# Interface chemistry of a minibinder against an ArsR-type helix-turn-helix protein

## The starting design

The starting design is a 91-residue minibinder modelled with its β-sheet against an HTH arsR-type domain-containing protein. All structures and changes in binding described here are computational predictions, not laboratory measurements.

Target sequence: MTTATQPSKAASDDACCSTASEGGLSEEAAEQVASLLKALADPVRLRLYSAIAARGEEVCVCDIPDVGVAQPTVSHHLRKLRDAGLVDCERRGTWVYYWAVPEALNAARDFMSGNAPGA

Starting binder sequence: GYVYLSATVELDEQYKAIIFLFENEETGETVKVGFVYDINEVDENGIAEIDFWAEIDGKNPYSPSIKATVEEVEKMTAEELFDAFEEYMAQ

Backbone model:
């Protein structure tokens, strides 16, 4: 009767950490959160993302506010946001429409909130 | 038809863009076609992610990207790039 030890039981209610470790994010979770943070770690991308998300609806690329960079650079930044899953787009005829992906930031938001004192 | 008017190079600390301007002689419609890449993300083989884009009368319809050598893309003529854009738009 000596099998009382289990190496890991951290699977329940565990959106983030195992119960066997209190030391931080798993490698997988760290990669996910880092990817989201890298996509937003640029002032131009932050402004573009916030403008799209603030619309609450689809926005034509032609109506995205001027953020002080040349149009080819805007296209590059929108691709970076799309590659990270923060926005999505669809070509409709000659125009492309963008929208913020709901809940795409949840992993990063939960990480930053989980480090705050006193829940 | 469209007549090629000019080329512009935009370069800063991070990005290089090359922009070709065309104008339709009959309608006055302008088209800009071009590409951009991050000069700090060109790899040791000269390959970067190249973002193509276009504007029709100031409106930007789409920007596909490819991985290619910067040298090969920078050798494209204005007419080659315009033809590629028209082919893309016809899809």
């Amino acid at each position: 009767m000596t099998t009382a030890t289990q190496p890991s039981k951290a699977a329940s209610d565990d959106a983030c950490c195992s119960t066997a470790s209190e030391g931080g994010l798993s490698e997988e979770a760290a990669e996910q959160v880092a990817s989201l943070l890298k996509a937003l770690a640029d002032p131009v991308r932050l402004r573009l993302y916030s403008a799209i998300a603030a619309r609450g609806e689809e926005v034509c690329v032609c109506d995205i506010p001027d953020v002080g960079v040349a149009q080819p650079t805007v296209s590059h930044h929108l691709r970076k946001l799309r590659d990270a899953g923060l926005v999505d787009c669809e070509r409709r005829g000659t125009w492309v429409y963008y929208w913020a992906v709901p809940e795409a930031l949840n992993a990063a938001r939960d990480f930053m909130s989980g480090n705050a004192p006193g829940a | 038809g469209y007549v090629y008017l000019s080329a512009t190079v935009e370069l800063d600390e991070q990005y290089k863009a090359i922009i070709f301007l065309f104008e339709n002689e009959e309608t006055g419609e302008t088209v800009k076609v071009g590409f951009v890449y991050d000069i700090n993300e060109v790899d040791e083989n000269g390959i970067a992610e190249i973002d193509f884009w276009a504007e029709i009368d100031g409106k930007n319809p789409y920007s596909p990207s490819i991985k290619a050598t910067v040298e090969e893309v920078e050798k494209m003529t204005a007419e080659e790039l315009f033809d590629a854009f028209e082919e893309y738009m016809a899809q």

Residues belong to the binder unless marked as the target's. The sheet covers a target helix, with Ala17, Ile19, Val36 and Trp53 gathered around target Pro72. Tyr15 and Asp51 hydrogen-bond to target His76. Glu49 and Asp51 form salt bridges with target Arg79, and Glu41 with target Lys80. Beside this helix, Lys59 and Pro61 lie against target Trp95, while Tyr88 and Met89 reach target Arg91.

Each trial mutates the working design, meaning the best so far, and is compared with it.

## Contacts with the target's helix and strands

In trial 1, the binder carrying E41F, S63Q and Y88A is predicted to underperform the starting design. The mutations remove the acid paired with target Lys80 and the ring against target Arg91, and enlarge a side chain near target Ser75. Either loss could matter, but the variant cannot be placed reliably, and it is set aside.

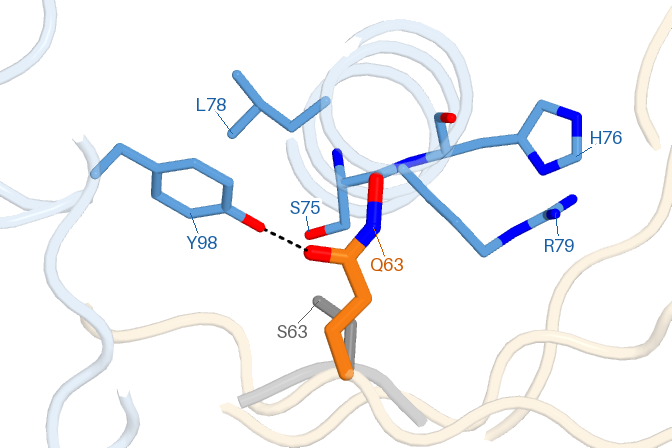
S63Q is shown with target Ser75, His76 and Arg79, with the old side chain gray, the new one orange and target residues blue. The close-ups each come from a single predicted structure, whose polar contacts are dashed; only those that persist from model to model count as bonds in the text.

With E10Q, F52W, P61S and Y88W in trial 2, the design is predicted to bind more readily. Pro61 only rested against target Thr94 and Trp95, whereas Ser61 keeps the tryptophan contact and hydrogen-bonds to the threonine's backbone. Trp52 and Trp88 gain backbone hydrogen bonds with target Ser75 and Arg91, respectively, and Asn60 now bonds to target Gln71. Gln10 stays marginal. The added polar contacts plausibly share the credit, and all four mutations are kept.

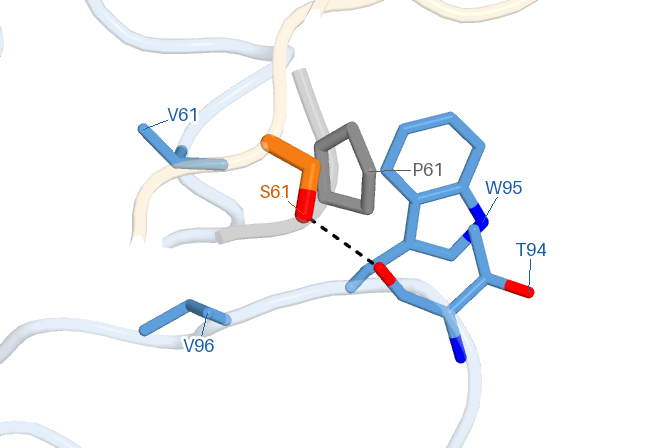
P61S is shown with target Thr94 and Trp95.

In trial 3, A17I and S65E raise the binder's predicted potency, and both are carried forward. Ile17 offers target Pro72 more nonpolar surface than alanine did, which may explain the gain. Glu65 lies against target Arg79 as serine did, but brings its negative charge close to that of target Asp83.

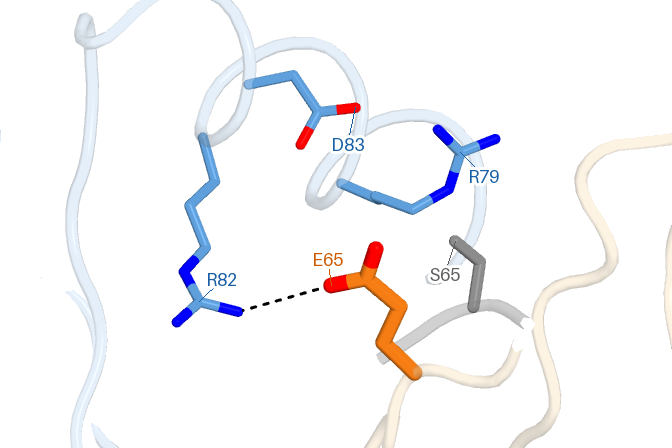
S65E is shown with target Arg79, Arg82 and Asp83.

The effect of F35Y, Y62Q and L81I in trial 4 is to boost predicted binding. Tyr62 only grazed target Val61 and Val96. The slimmer, flexible Gln62 settles against target Ser75 and Tyr98, hydrogen-bonding to the latter. It is the likeliest contributor, since positions 35 and 81 make no lasting contact before or after. All three mutations join the working design.

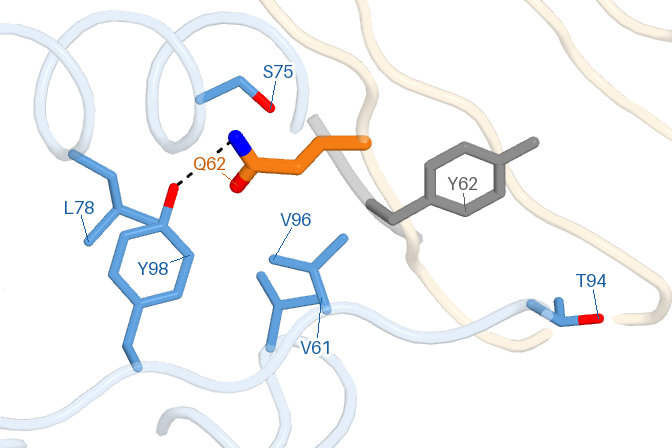
Y62Q is shown with target Ser75, Val96 and Tyr98.

Trial 5 introduces N60H and M89L, and predicted binding falls, so neither is kept. His60 trades asparagine's hydrogen bond to target Gln71 for one to target Ser75, while Leu89 reproduces methionine's contacts. Ile19 loses target Pro72 and Trp53 loses target Gln71, suggesting a poorer fit over the helix.

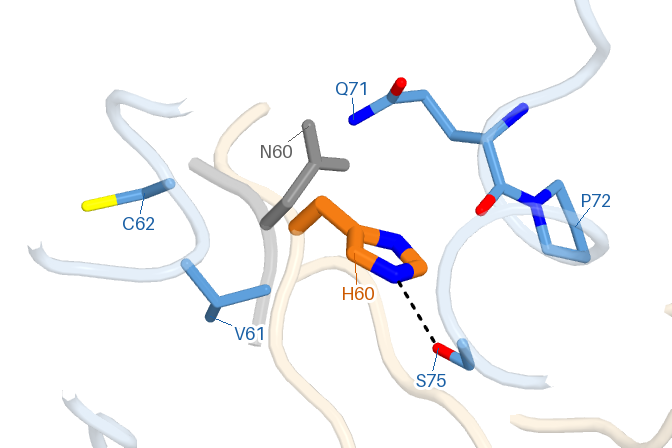
N60H is shown with target Gln71, Pro72 and Ser75.

In trial 6, the E41V and S61D variant is predicted to fall far short of the working design and is discarded. Val41 cannot form the salt bridge to target Lys80. Asp61 gives up serine's contacts with target Thr94 and Trp95, perhaps because a carboxylate cannot replace a hydroxyl as a hydrogen-bond donor.

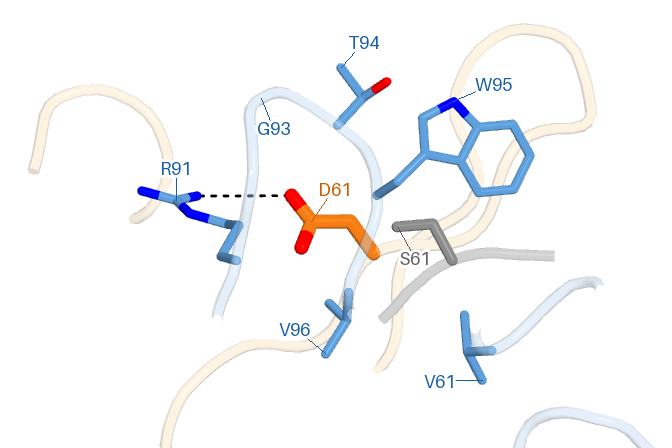
S61D is shown with target Thr94, Trp95 and Val96.

## The rim and outlying positions

With Y2F, V3R and D83A in trial 7, the design is expected to bind about as before. None of these positions engages the target in either form, although Met89 loses its backbone hydrogen bond with target Arg91. The mutations are not retained.

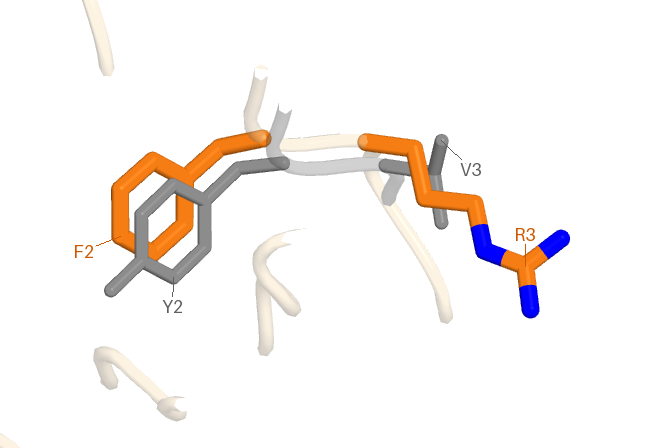
Y2F and V3R are shown, with no target residue near enough to draw.

In trial 8, Y2F, E55Q, K59R and E65S make the binder more potent in the prediction, and all are adopted. Lys59 was touching only target Trp95, whereas the larger Arg59 also reaches target Cys62. Restoring Ser65 loosens contact with target Arg79 but may relieve repulsion from target Asp83. Positions 2 and 55 remain out of contact. Target Arg91 now has a backbone hydrogen bond with Gln62 in place of those with Trp88 and Met89.

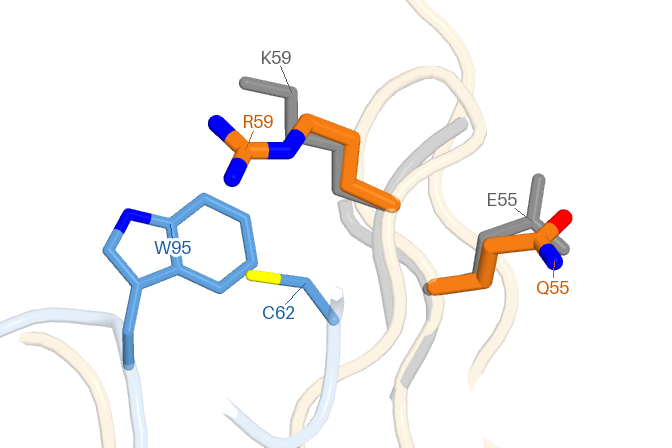
K59R and E55Q are shown with target Cys62 and Trp95.

Together, L21D and S63M in trial 9 strengthen computed binding, and both are kept. Neither new side chain holds a target contact, and Ser63 only brushed target Arg91, so direct contacts do not explain the gain. The effect may be indirect, as Trp88 regains target Arg91 while Gln62 gives up hydrogen bonds there and at target Ser75.

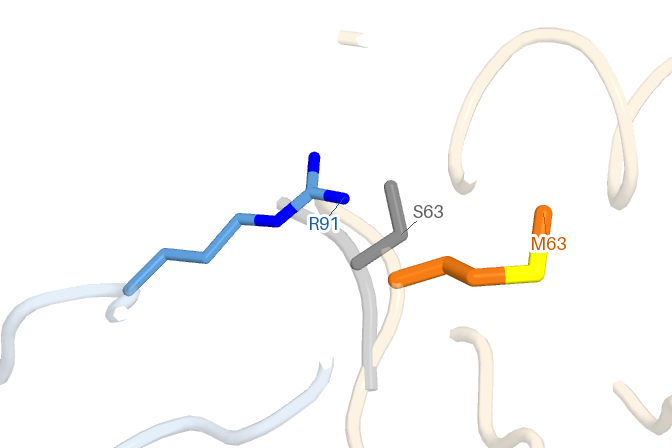
S63M is shown with target Arg91.

## The acidic patch and its surroundings

Trial 10 brings D51R, R59V and Q62N, and predicted binding drops sharply. No reliable arrangement of the complex emerges, and the variant is rejected. Arginine probably meets repulsion where Asp51 paired with target Arg79. The shorter Val59 and Asn62 may also fail to reach target Trp95 and Tyr98, respectively.

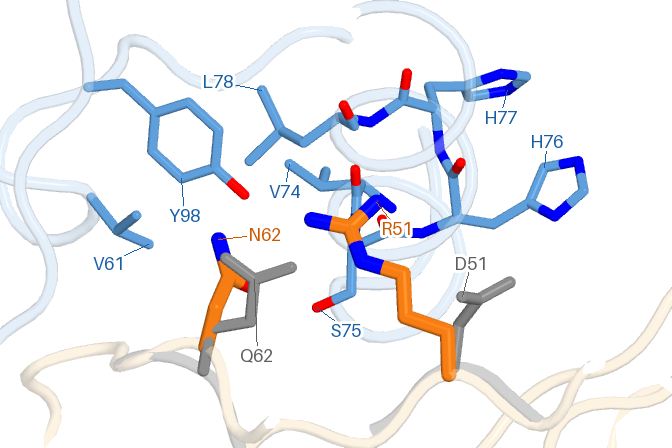
Q62N and D51R are superimposed on the earlier design's pose, near target Ser75, His76 and Tyr98.

In trial 11, the binder carrying Y35S and E49G roughly matches the working design in predicted binding and does not replace it. Position 35 only skims target Pro72 with either side chain. Gly49 gives up most of glutamate's contact with target Arg79, which therefore seems dispensable while Asp51 supplies the salt bridge.

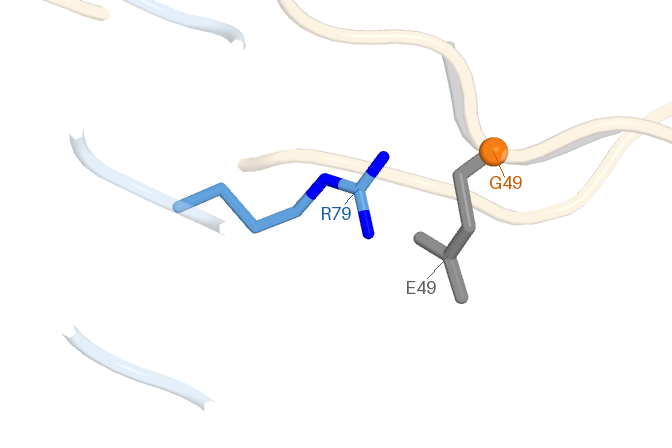
E49G is shown with target Arg79.

With L11E, I39K, D57N and T69K in trial 12, the design is predicted to bind much as it did. Each mutation alters charge, but at a position with no persistent target contact. None is carried forward.

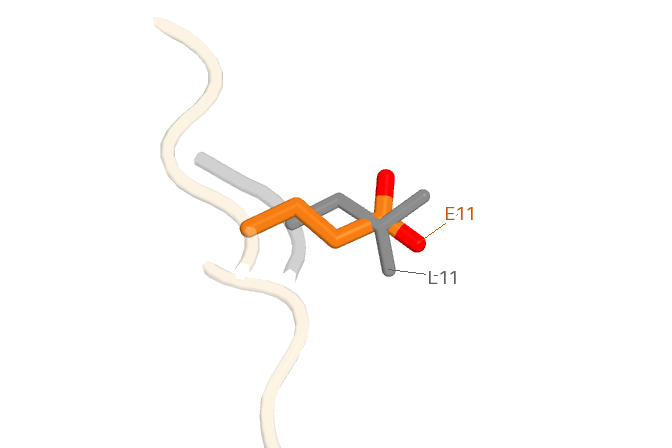
L11E is shown, with no target residue close enough to appear.

In trial 13, D51L and W88D leave the binder far less potent in the prediction, and both are dropped. Leu51 still lies against target Ser75, His76 and Arg79, but lacks aspartate's hydrogen bond and salt bridge. Asp88 replaces tryptophan's packing and backbone bond at target Arg91 with a salt bridge. The new charge pair apparently cannot offset these losses.

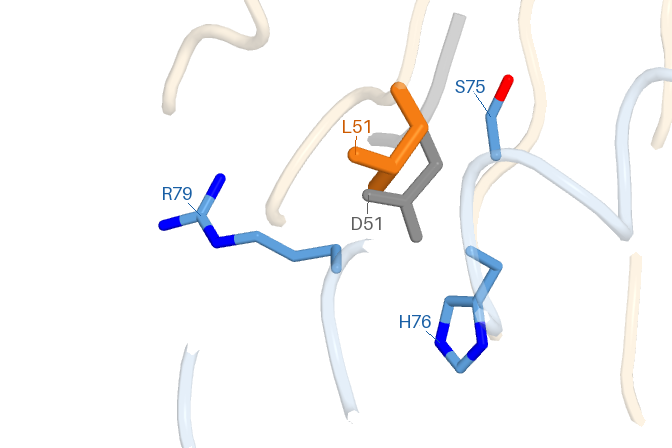
D51L is shown with target Ser75, His76 and Arg79.

## The sheet face and adjoining loops

The combined effect of W53Q, Q62F, S65D and W88E in trial 14 is to reduce predicted binding greatly. Phe62 loses glutamine's hydrogen bond to target Tyr98 and instead meets target Arg91 and Thr94. Gln53 stays against target Gln71 and Pro72, Asp65 bonds to target Ser75, and Glu88 pairs with target Arg91. These contacts seem a poor exchange for Gln62 and two broad indole rings, and the working design stands.

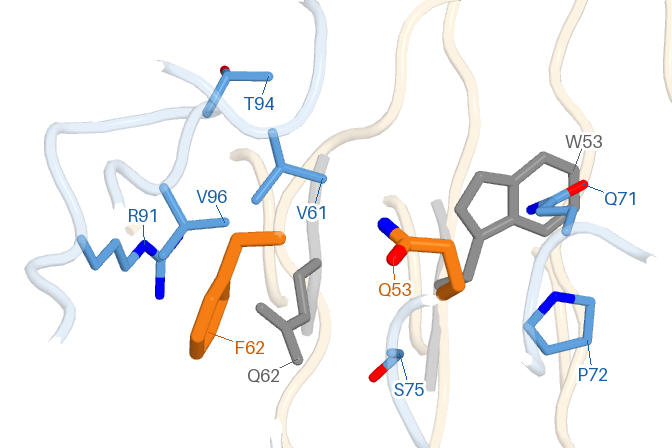
Q62F and W53Q are shown with target Gln71, Pro72, Arg91 and Thr94.

Trial 15 combines Y15E, I17V, E49I and N60H, and modelled binding is far down, so none is kept. Glu15 bonds to target Thr73 but loses tyrosine's hold on target His76. His60 still touches target Gln71 but loses target Val61 and the main-chain hydrogen bond with target Cys62. Val17 and Ile49 keep their partners, making positions 15 and 60 the likelier causes.

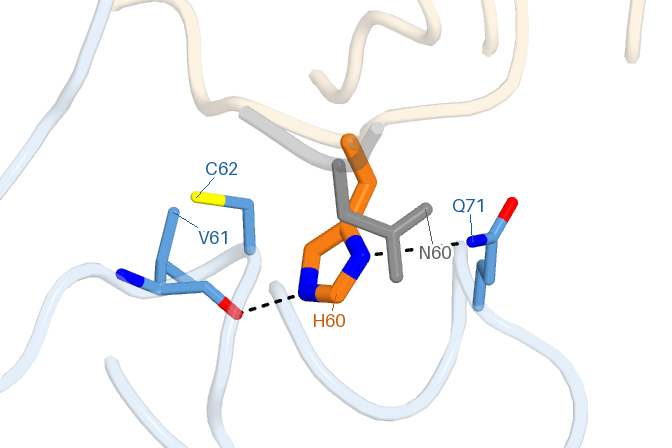
N60H is shown with target Val61, Cys62 and Gln71.

In trial 16, the S61M and I66V variant is predicted to underperform the working design and is set aside. Met61 lies against target Thr94 and Trp95 without serine's hydrogen bond, while position 66 stays out of contact. Arg59 and Asn60 both lose target Cys62, suggesting that the bulkier residue unsettles their strand.

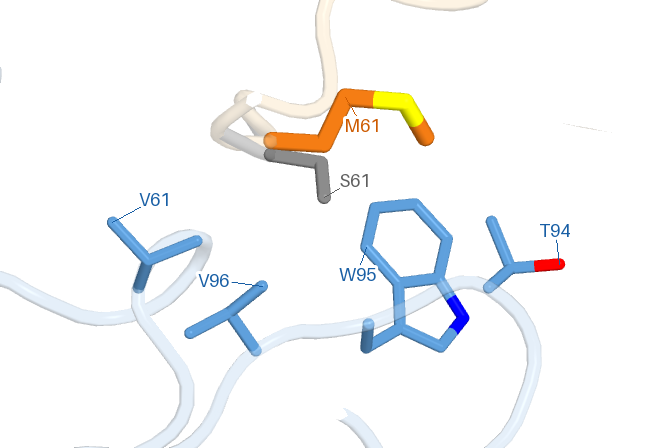
S61M is shown with target Thr94 and Trp95.

With Q10H, E41T, E49F and S65P in trial 17, the design is expected to bind about as readily, and the working design is unchanged. His10 loses a faint contact with target Ala70, and Thr41 loses the salt bridge to target Lys80. Either that bridge matters little, or the packing of Phe49 and Pro65 against target Arg79 compensates.

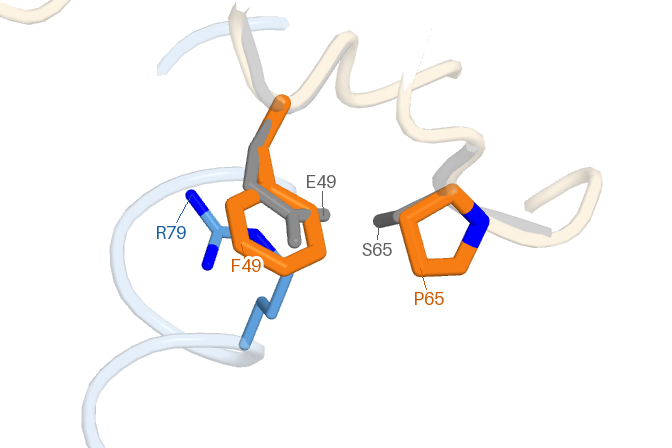
E49F and S65P are shown with target Arg79.

In trial 18, E41L, E49R, R59K and Q62R greatly lower predicted potency and are rejected. The binder's placement is uncertain, so any explanation is tentative. The mutations remove acids facing target Lys80 and Arg79, add positive charge near the latter, and put a long cation where Gln62 bonded to target Tyr98. Lys59 merely restores the starting residue.

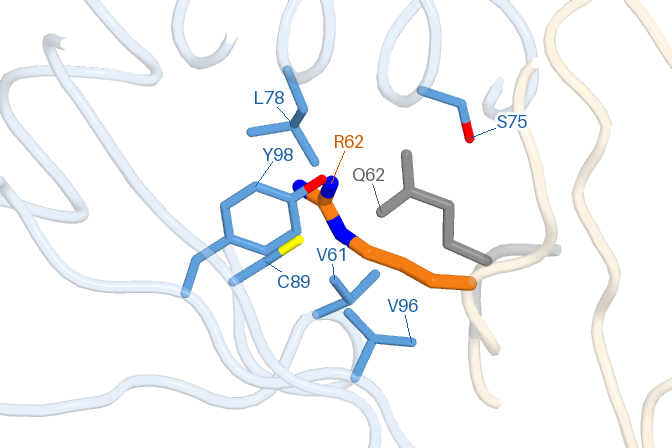
Q62R is superimposed on the earlier design's pose, near target Ser75, Val96 and Tyr98.

## The complete interface

The best design overall comes from trial 9 and is predicted to bind far better than the start, with a confidently modelled interface. It carries Y2F, E10Q, A17I, L21D, F35Y, F52W, E55Q, K59R, P61S, Y62Q, S63M, L81I and Y88W.

Final binder sequence: GFVYLSATVQLDEQYKIIIFDFENEETGETVKVGYVYDINEVDENGIAEIDWWAQIDGRNSQMPSIKATVEEVEKMTAEEIFDAFEEWMAQ

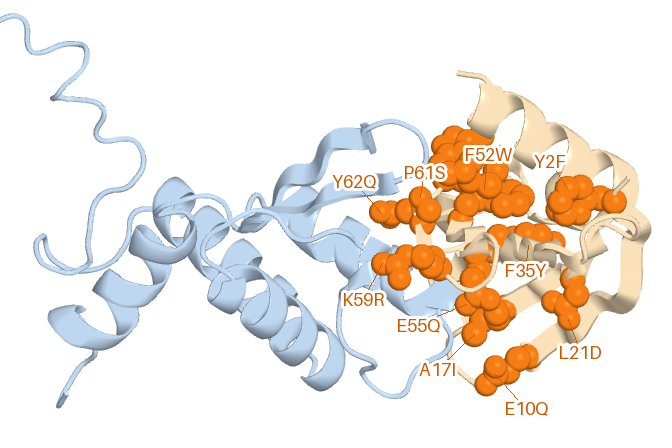
The final complex is shown with the target pale blue, the binder pale orange and side chains that differ from the start as orange spheres.

Because every trial changes several residues, preferences at single positions are inferences. Over the target helix, the predictions favor a nonpolar cluster of Ile17, Ile19, Val36 and Trp53 around target Pro72. They also favor Tyr15 and Asp51 as hydrogen-bond partners for target His76, with the aspartate pairing with target Arg79.

Beside the helix, they favor a long side chain such as Arg59 against target Trp95, followed by neutral polar residues of fitting size: Asn60 by target Cys62 and Gln71, Ser61 at the backbone of target Thr94, and Gln62 reaching target Tyr98. At position 88, a large aromatic residue appears to suit target Arg91 better than an acid does.

Position 49 and most outlying sites tested appear tolerant, while the evidence on Glu41 is mixed. The predictions argue against losing Tyr15 or Asp51, placing histidine at position 60, replacing Ser61 or Gln62, and adding positive charge opposite target Arg79 and Lys80.